The surface this antibody Fv covered, on an endonuclease domain-containing protein from Micrococcaceae, ran from a loop and a partly hydrophobic helix across a strand to a basic patch. Every structure and outcome here was computed, so each effect on binding is a prediction.

The target was: MSIEELTVVADHLLRIPRPDFEGRSEPHATREDLEEMLDRHKGTPGIRKARVAVDRSRVGADSAQETRLRLALEDAALPEPLLNTVRELGSGVVRQPDLSYPEQKVAVEYDGEGHSEAAQIVRDIAREEDFARAGWLLVRISKRHMENEARPAVAKVRSALRNRGWSPN

The starting binder, our first baseline, was: VH: QVQLVQSGAEVKKPGSSVKVSCKASGGNFNKLVISWVRQAPGQGLEWMGRIITYGGITNYAQKFQGRVTITADESTSTAYMELSSLRSEDTAVYYCASNNDEYVYDYHLLDIWGQGTMVTVSS VL: DIQMTQSPSSLSASVGDRVTITCRASQGIFDYLAWYQQKPGKAPKLLIYDADVLETGVPSRFSGSGSGTDFTFTISSLQPEDIATYYCQQYMPGSWTFGGGTKVEIK

Predicted complex (target, then binder):
Amino acid sequence: MSIEELTVVADHLLRIPRPDFEGRSEPHATREDLEEMLDRHKGTPGIRKARVAVDRSRVGADSAQETRLRLALEDAALPEPLLNTVRELGSGVVRQPDLSYPEQKVAVEYDGEGHSEAAQIVRDIAREEDFARAGWLLVRISKRHMENEARPAVAKVRSALRNRGWSPN
Amino acid sequence: QVQLVQSGAEVKKPGSSVKVSCKASGGNFNKLVISWVRQAPGQGLEWMGRIITYGGITNYAQKFQGRVTITADESTSTAYMELSSLRSEDTAVYYCASNNDEYVYDYHLLDIWGQGTMVTVSS
Amino acid sequence: DIQMTQSPSSLSASVGDRVTITCRASQGIFDYLAWYQQKPGKAPKLLIYDADVLETGVPSRFSGSGSGTDFTFTISSLQPEDIATYYCQQYMPGSWTFGGGTKVEIK
Repeated sequence: MSIEELTVVADHLLRIPRPDFEGRSEPHATREDLEEMLDRHKGTPGIRKARVAVDRSRVGADSAQETRLRLALEDAALPEPLLNTVRELGSGVVRQPDLSYPEQKVAVEYDGEGHSEAAQIVRDIAREEDFARAGWLLVRISKRHMENEARPAVAKVRSALRNRGWSPN
Repeated sequence: QVQLVQSGAEVKKPGSSVKVSCKASGGNFNKLVISWVRQAPGQGLEWMGRIITYGGITNYAQKFQGRVTITADESTSTAYMELSSLRSEDTAVYYCASNNDEYVYDYHLLDIWGQGTMVTVSS
Repeated sequence: DIQMTQSPSSLSASVGDRVTITCRASQGIFDYLAWYQQKPGKAPKLLIYDADVLETGVPSRFSGSGSGTDFTFTISSLQPEDIATYYCQQYMPGSWTFGGGTKVEIK
């Protein structure tokens, strides 16, 4: 199992569930639980990879593709995003993008293959309009952008950040 | 694959209205965002507005606000565009166009076009 | 509504020439821009979306670039079948807008 695959598992274990949809309010594990597991298994095959994956893991990813996107952005030396963090956009509008960069007002969303129902179009358009009205740039990442080690996705996010005044050191 | 078939050519007098139909077949009508685009003879393309067929949600270009009405009838898989208070400048080919219903993420794109409907406004 | 200024309005070039068309948006549209090709008597055809992504089946001699307000469409080596009028279109949330078009002819 690659470091990426292990990080996807770790992020899933750390994820804070949405009680309204999932019926539970606590993650499967805490970071402390994962670190204790690593300590108990010192010297086992693959433990070094597992340590790297846990170190790169974060609370807040809702899917494997969100984790993969975050890791690709990190590998490209882009800033650390906020994960699934609620944004108040004014006039009582509240949204929760997959990733966000508040300093630049850039929101990033991965459009999963499972969103093919007709009602999703209505929600997506309303969501785009809400972000735009608040002065945020919404970057949509498709499955195609995740191909080739997510290089197209990274380029798109980098372009958005630079458009909003970010520069590498 | 979705296909869009439009109603036939019309000749109208100034001051009247026209209603052009756009029937979708071969796909799921509720997954379509249908735009109306017109083109006067020898001129460029002009976006008039769109309807999100699910829920009947419309958006119109500012130039046409107040004169254009776009509707959708799910039971017949047909969208309509009605343009009122016609003038000679409204003489054009009117197209409907939509996304492909297989690519929900690309609902912004005009992948599929109807054949066009010529509307002539003359005294 | 966001205005799209497309230039030139027409051009004439030889087979094999590099052709460049530009569009400028009146405000930032990031990469929410498509390019369409329209041949006489036919409906437009989508070539490029998200400023630089080729639609399936579109020849690689077509390309797009740009982000923000300034966009470029390029035909790297003009072919006889590329005689058409080309349009940019922005699709930011809200109202959408076409550019004025560029008629491309062969000398």

Numbering runs sequentially along each chain. Binder residues are marked VH or VL; unmarked ones are the target's.

We began with VL Y32T, in CDR-L1, where the tyrosine hydrogen-bonded to the backbone of target L138. The design was predicted to match the baseline. Threonine made no steady contact, and VL Y49 lost its hydrogen bond to R144, while VL D50 and VL V53 gained packing on K156 and P152. The bond to the strand seemed dispensable.

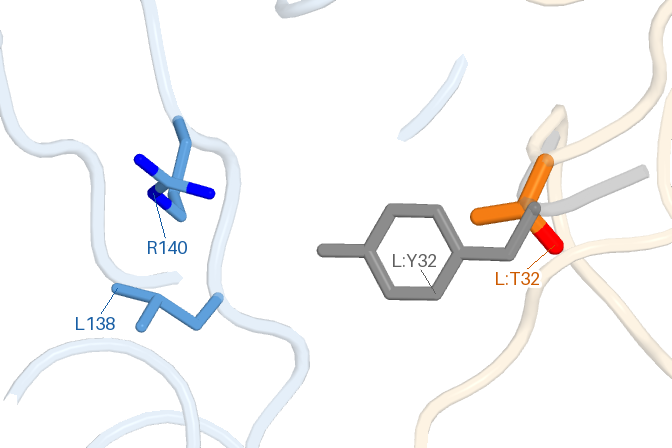
VL Y32T beside target L138 and R140, with the old side chain gray, the new one orange and target residues blue. In every panel, a dashed line is a polar contact in that particular model; the text goes by what most predictions agree on, which may be fewer bonds.

Next came VH I52E/Y54D with VL P93L. The isoleucine had packed on target I121 and I125, the tyrosine on A118 and A119, and the proline on E128. Binding was computed to be looser, and the complex could not be modeled reliably. Putting acids against a greasy helix face was plausibly costly, though no edit was isolated.

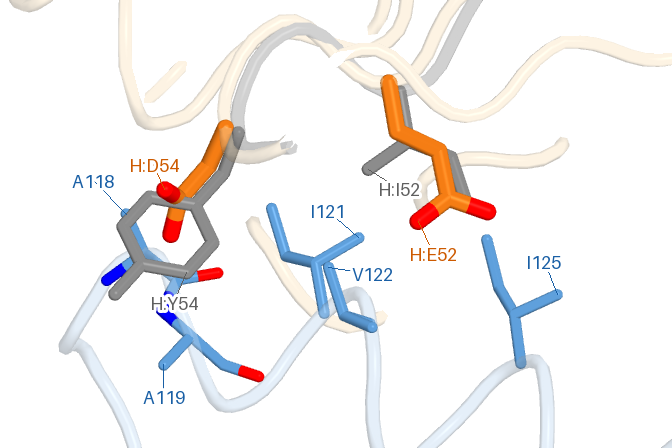
VH Y54D/I52E laid onto the earlier pose, near target A118, A119, I121, V122 and I125.

VH I57T and VL D50K replaced an isoleucine resting on target V122 and an aspartate salt-bridged to K156. In the prediction, this design underperformed the baseline. Its placement was uncertain, but turning a salt bridge into two facing lysines was the natural suspect.

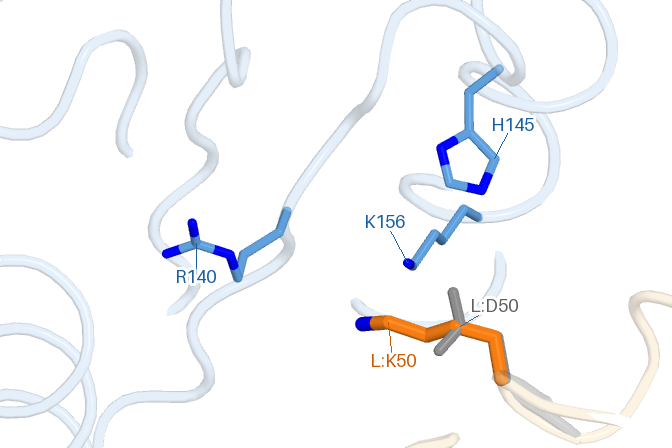
VL D50K laid onto the earlier pose, near target R140, H145 and K156.

VL Y32D returned to the tyrosine that bonded to target L138. When it was modeled, the complex was greatly destabilized, and no dependable pose emerged. Since threonine had been tolerated, the likely trouble was a charge that is expensive to strip of water.

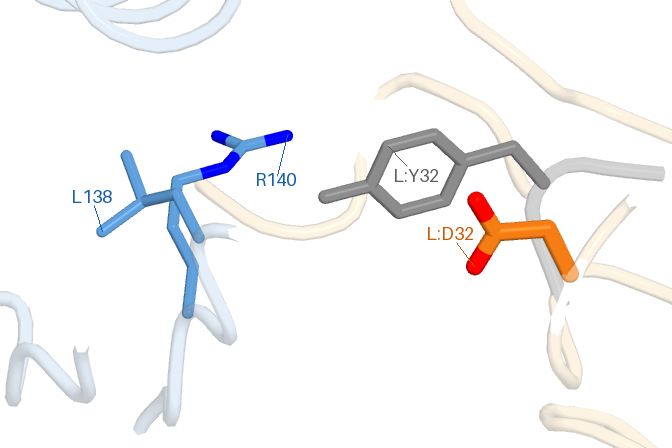
VL Y32D beside target L138 and R140.

VH Y54R and VL Y49F changed the ring over target A118 and A119 and a framework tyrosine that packed on and hydrogen-bonded to R144. The predicted advantage went to the baseline by a wide margin. With no trustworthy pose, we could only suspect that arginine suited the small nonpolar alanines poorly.

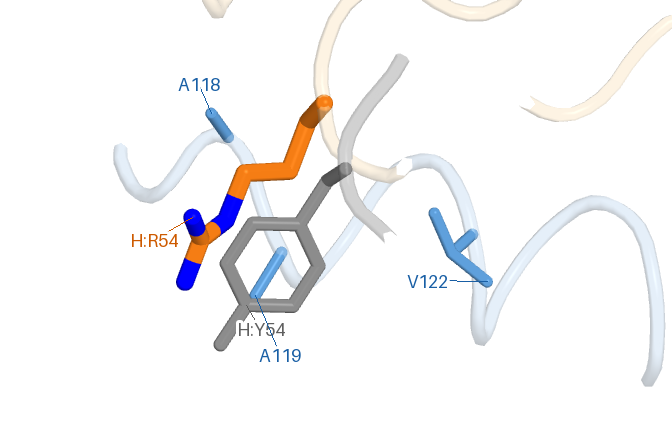
VH Y54R near target A118, A119 and V122.

In VH N59D/V104G/D111A, only the valine, in CDR-H3, had held steady contacts, with target S116 and I121. The design's computed affinity was higher, and it became the baseline. Neither glycine nor alanine made a steady contact, and the new aspartate sat near the like-charged E129. Glycine may have let the loop relax, but the contacts did not explain the gain.

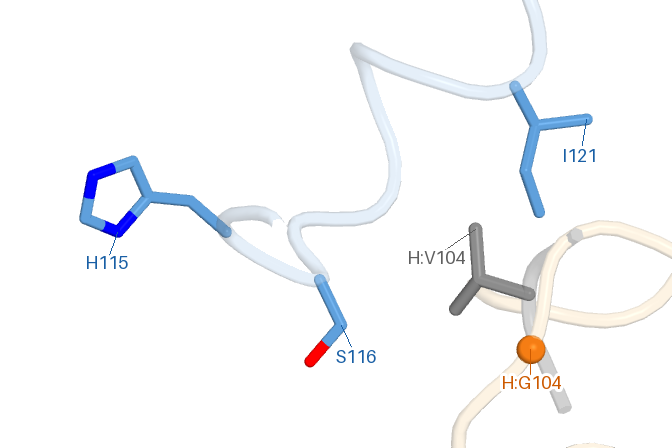
VH V104G near target H115, S116 and I121.

VH V33F enlarged a CDR-H1 residue that now only grazed target I121 and I125. This design was predicted to fall far short of the baseline. It yielded no reliable pose; probably there was no room for a ring so close to the helix.

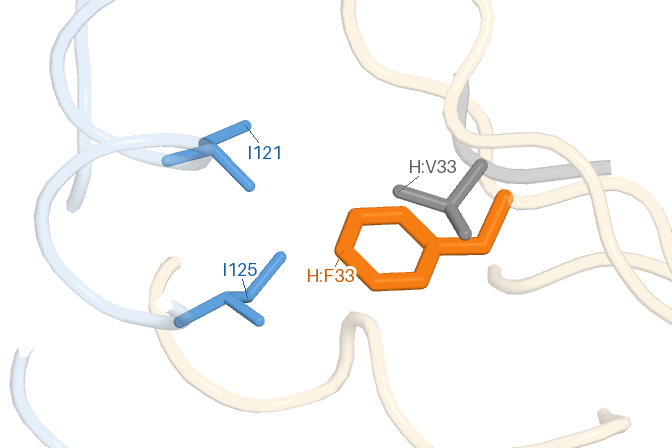
VH V33F beside target I121 and I125.

VH Y54W/Y103S altered two tyrosines, the first now lying across target A118, A119 and V122, the second on S116. Modeled binding was much looser. Tryptophan covered the same residues, while serine merely brushed G114. A poorer fit of the bigger ring or the lost loop packing could have been responsible.

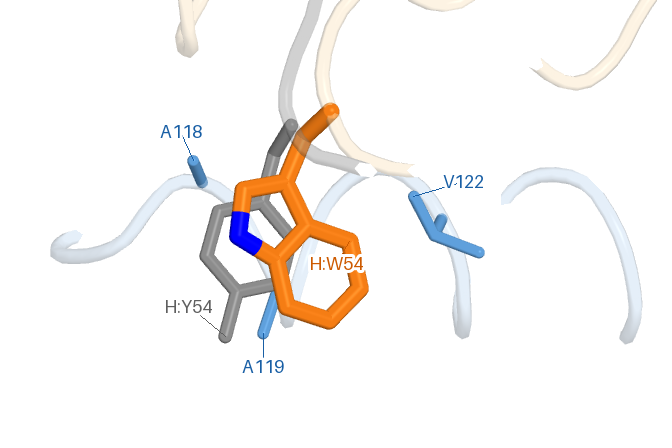
VH Y54W over target A118, A119 and V122.

VH N30I/Y54T changed an asparagine at the edge of target A118, along with the same helix-covering tyrosine. The baseline was expected to outbind this design by far. Isoleucine packed on A118 and VL D50 gained a hydrogen bond to H145, but threonine kept only A118 and V122. Losing the broad ring perhaps outweighed those gains.

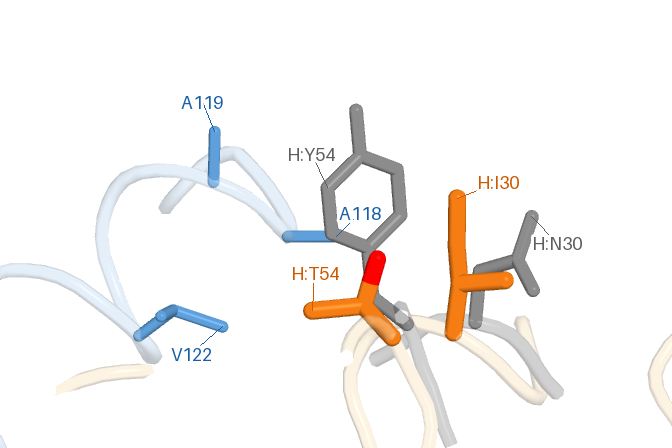
VH Y54T/N30I near target A118, A119 and V122.

VL Y32F/L54K involved the tyrosine bonded to target L138 and a CDR-L2 leucine whose backbone bonded to R144. The modeled complex was essentially unaffected in stability. Phenylalanine only skimmed L138, and lysine had no steady partner, suggesting that neither hydrogen bond was essential.

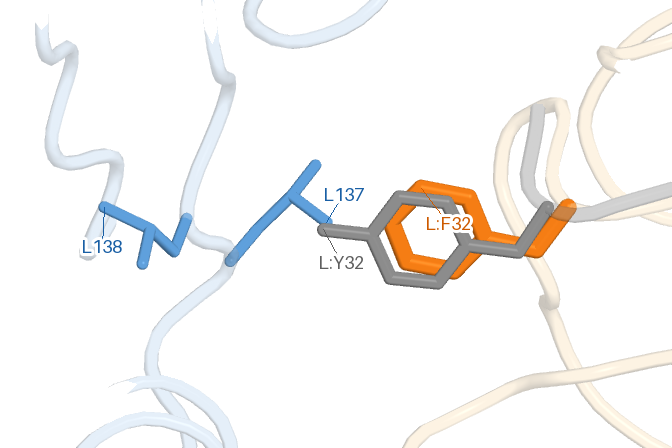
VL Y32F beside target L137 and L138.

VH D106N neutralized a CDR-H3 residue with no steady target contact. The predicted advantage went to the new design, which became the baseline. Asparagine made no steady contact either, so the effect was presumably indirect, through loop shape or less negative charge near the target's acidic residues.

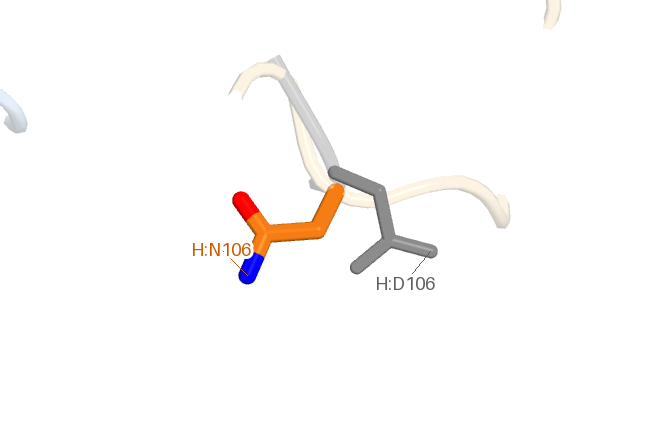
VH D106N, with no target residue close enough to be drawn.

Then came VH Y54F/L109V with VL V53A. The tyrosine covered target A118, A119 and V122, the leucine had no steady contact, and the valine lightly touched R144. Computed affinity was far lower. The edited positions kept much the same contacts, while VH K31 gained packing on S116 and VL F30 lost it on S159. Those shifts hardly explained so large a drop.

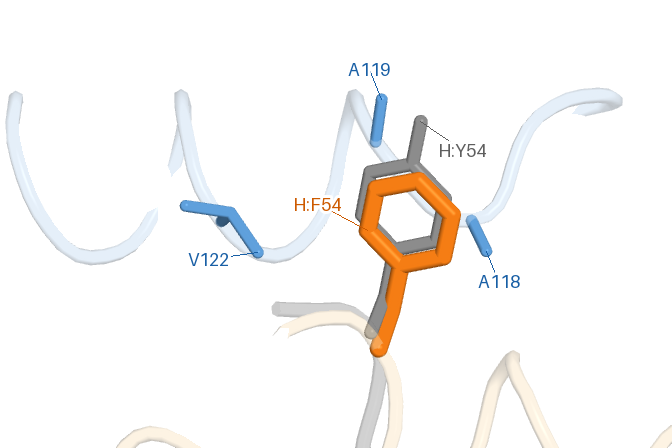
VH Y54F over target A118, A119 and V122.

VH Y103D/Y105F changed two CDR-H3 tyrosines. The first packed on target G114, H115 and S116 and bonded to the H115 backbone; the second by now had no steady contact. The design was predicted to outperform the baseline and replaced it.

The aspartate let go of the target, but phenylalanine settled against target D111, R140, I141, S142 and H145, with a backbone hydrogen bond to R140. VH Y107 gained packing on R140 and VL Y32 on L137, although VL Y49 lost its bond to R144. The loop had apparently traded one anchor for a better one, perhaps because a ring without a hydroxyl is easier to bury.

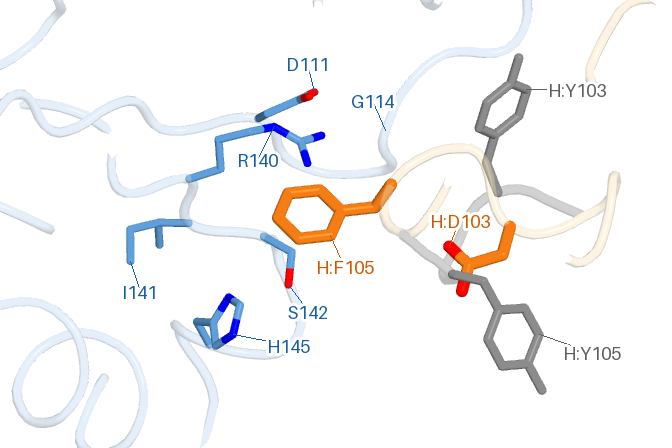
VH Y105F/Y103D, with the old binder laid onto the new pose, near target D111, G114, R140, I141, S142 and H145.

VH I57M replaced the CDR-H2 isoleucine on target V122. Predicted binding was on par with the baseline. Methionine left V122 and only brushed E129, so that packing probably contributed little.

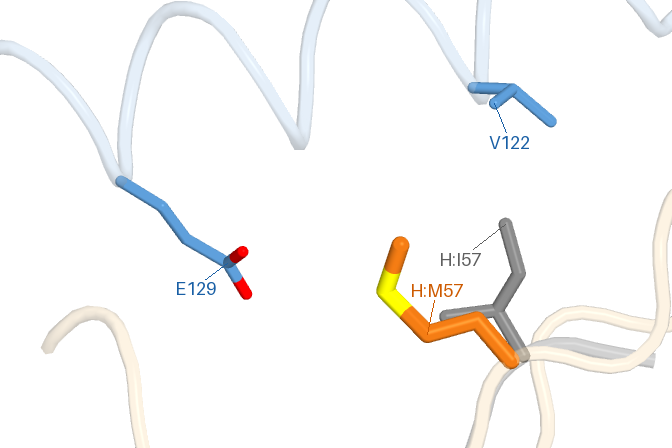
VH I57M near target V122 and E129.

VH F105S removed the ring lodged among target D111, R140, I141, S142 and H145. The design underperformed the baseline in the model. Serine kept just a faint contact with target D111, and the packing of VH Y107 on R140 and VL Y32 on L137 vanished. This single edit suggested that the ring both filled the site and steadied nearby contacts.

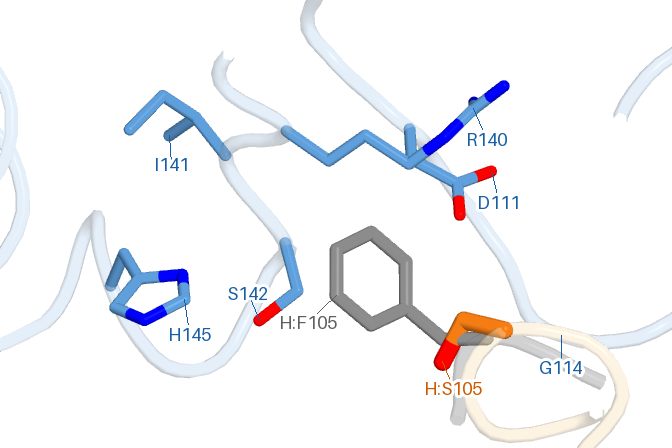
VH F105S near target D111, G114, R140, I141, S142 and H145.

VH N30V revisited the asparagine that grazed target A118. Once modeled, the complex was about as stable as before. Valine packed on A118 and VH Y107 reached H115, but extra contact at the rim seemed to be worth little.

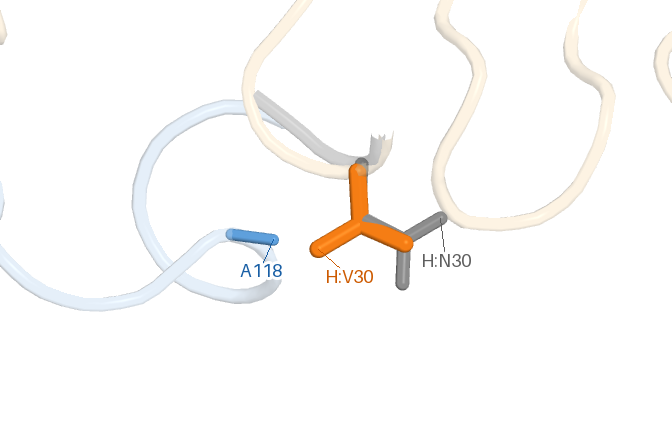
VH N30V beside target A118.

VH I57L and VL Y49F changed the isoleucine on target V122 and the tyrosine now just touching R144. The computed comparison was a tie. Leucine made no steady contact, and phenylalanine still grazed R144. VH Y107 lost packing on D124 and E128, and VL Y32 on L137, without evident cost. This tolerance pointed toward VH Y54R as the culprit in the earlier pairing with VL Y49F, though the baseline had changed since.

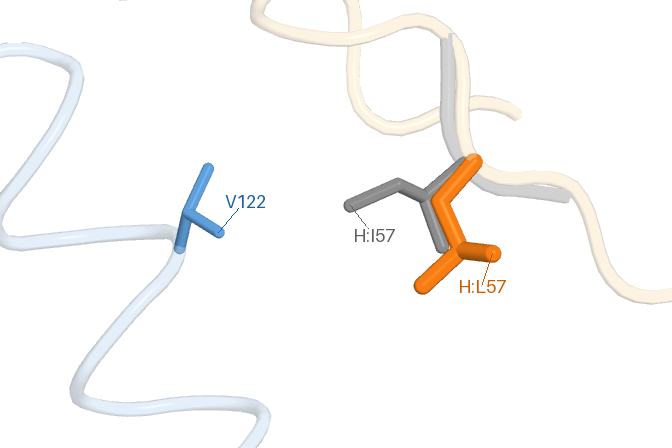
VH I57L near target V122.

The best design overall carried VH N59D/Y103D/V104G/Y105F/D106N/D111A with VL unchanged. It was predicted to bind far better than the start, through a confidently modeled interface.

Its sequence was: VH: QVQLVQSGAEVKKPGSSVKVSCKASGGNFNKLVISWVRQAPGQGLEWMGRIITYGGITDYAQKFQGRVTITADESTSTAYMELSSLRSEDTAVYYCASNNDEDGFNYHLLAIWGQGTMVTVSS VL: DIQMTQSPSSLSASVGDRVTITCRASQGIFDYLAWYQQKPGKAPKLLIYDADVLETGVPSRFSGSGSGTDFTFTISSLQPEDIATYYCQQYMPGSWTFGGGTKVEIK

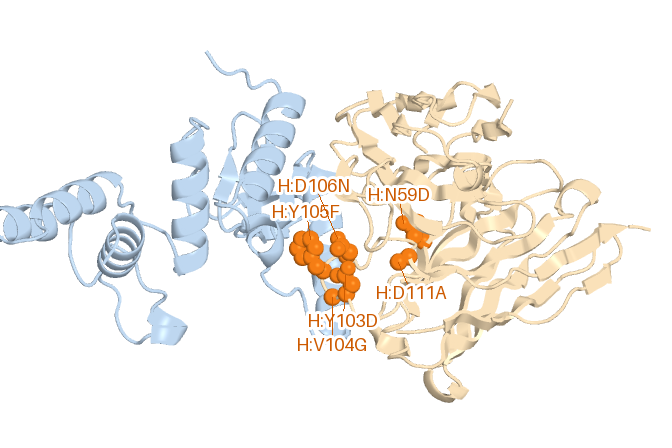
The final complex, target pale blue and binder pale orange, with side chains that differ from the start as orange spheres.

So what did this target want? The predictions favored a phenylalanine at VH 105, seated beside target R140 to H145, in a loop with glycine at VH 104 and neutral asparagine at VH 106, though the glycine was never tested alone. Along the helix they favored a small VH V33, a hydrophobic VH I52 and tyrosine at VH 54. Every design replacing that tyrosine lost, always with other edits alongside.

In the final model, VH Y107 lay along the helix and bonded to target E128, VH R50 paired with E129, and VL F30 covered L137, V139 and A160. The acids VL D31 and VL D50 both paired with K156. VH 30, VH 57 and VL 49 tolerated the conservative or nonpolar swaps that could be judged, and VL 32 accepted the neutral residues tried. The predictions argued against bulk at VH 33, an acid at VL 32, shrinking VH 105 and, less certainly, charges on the helix's hydrophobic face or a lysine opposite target K156.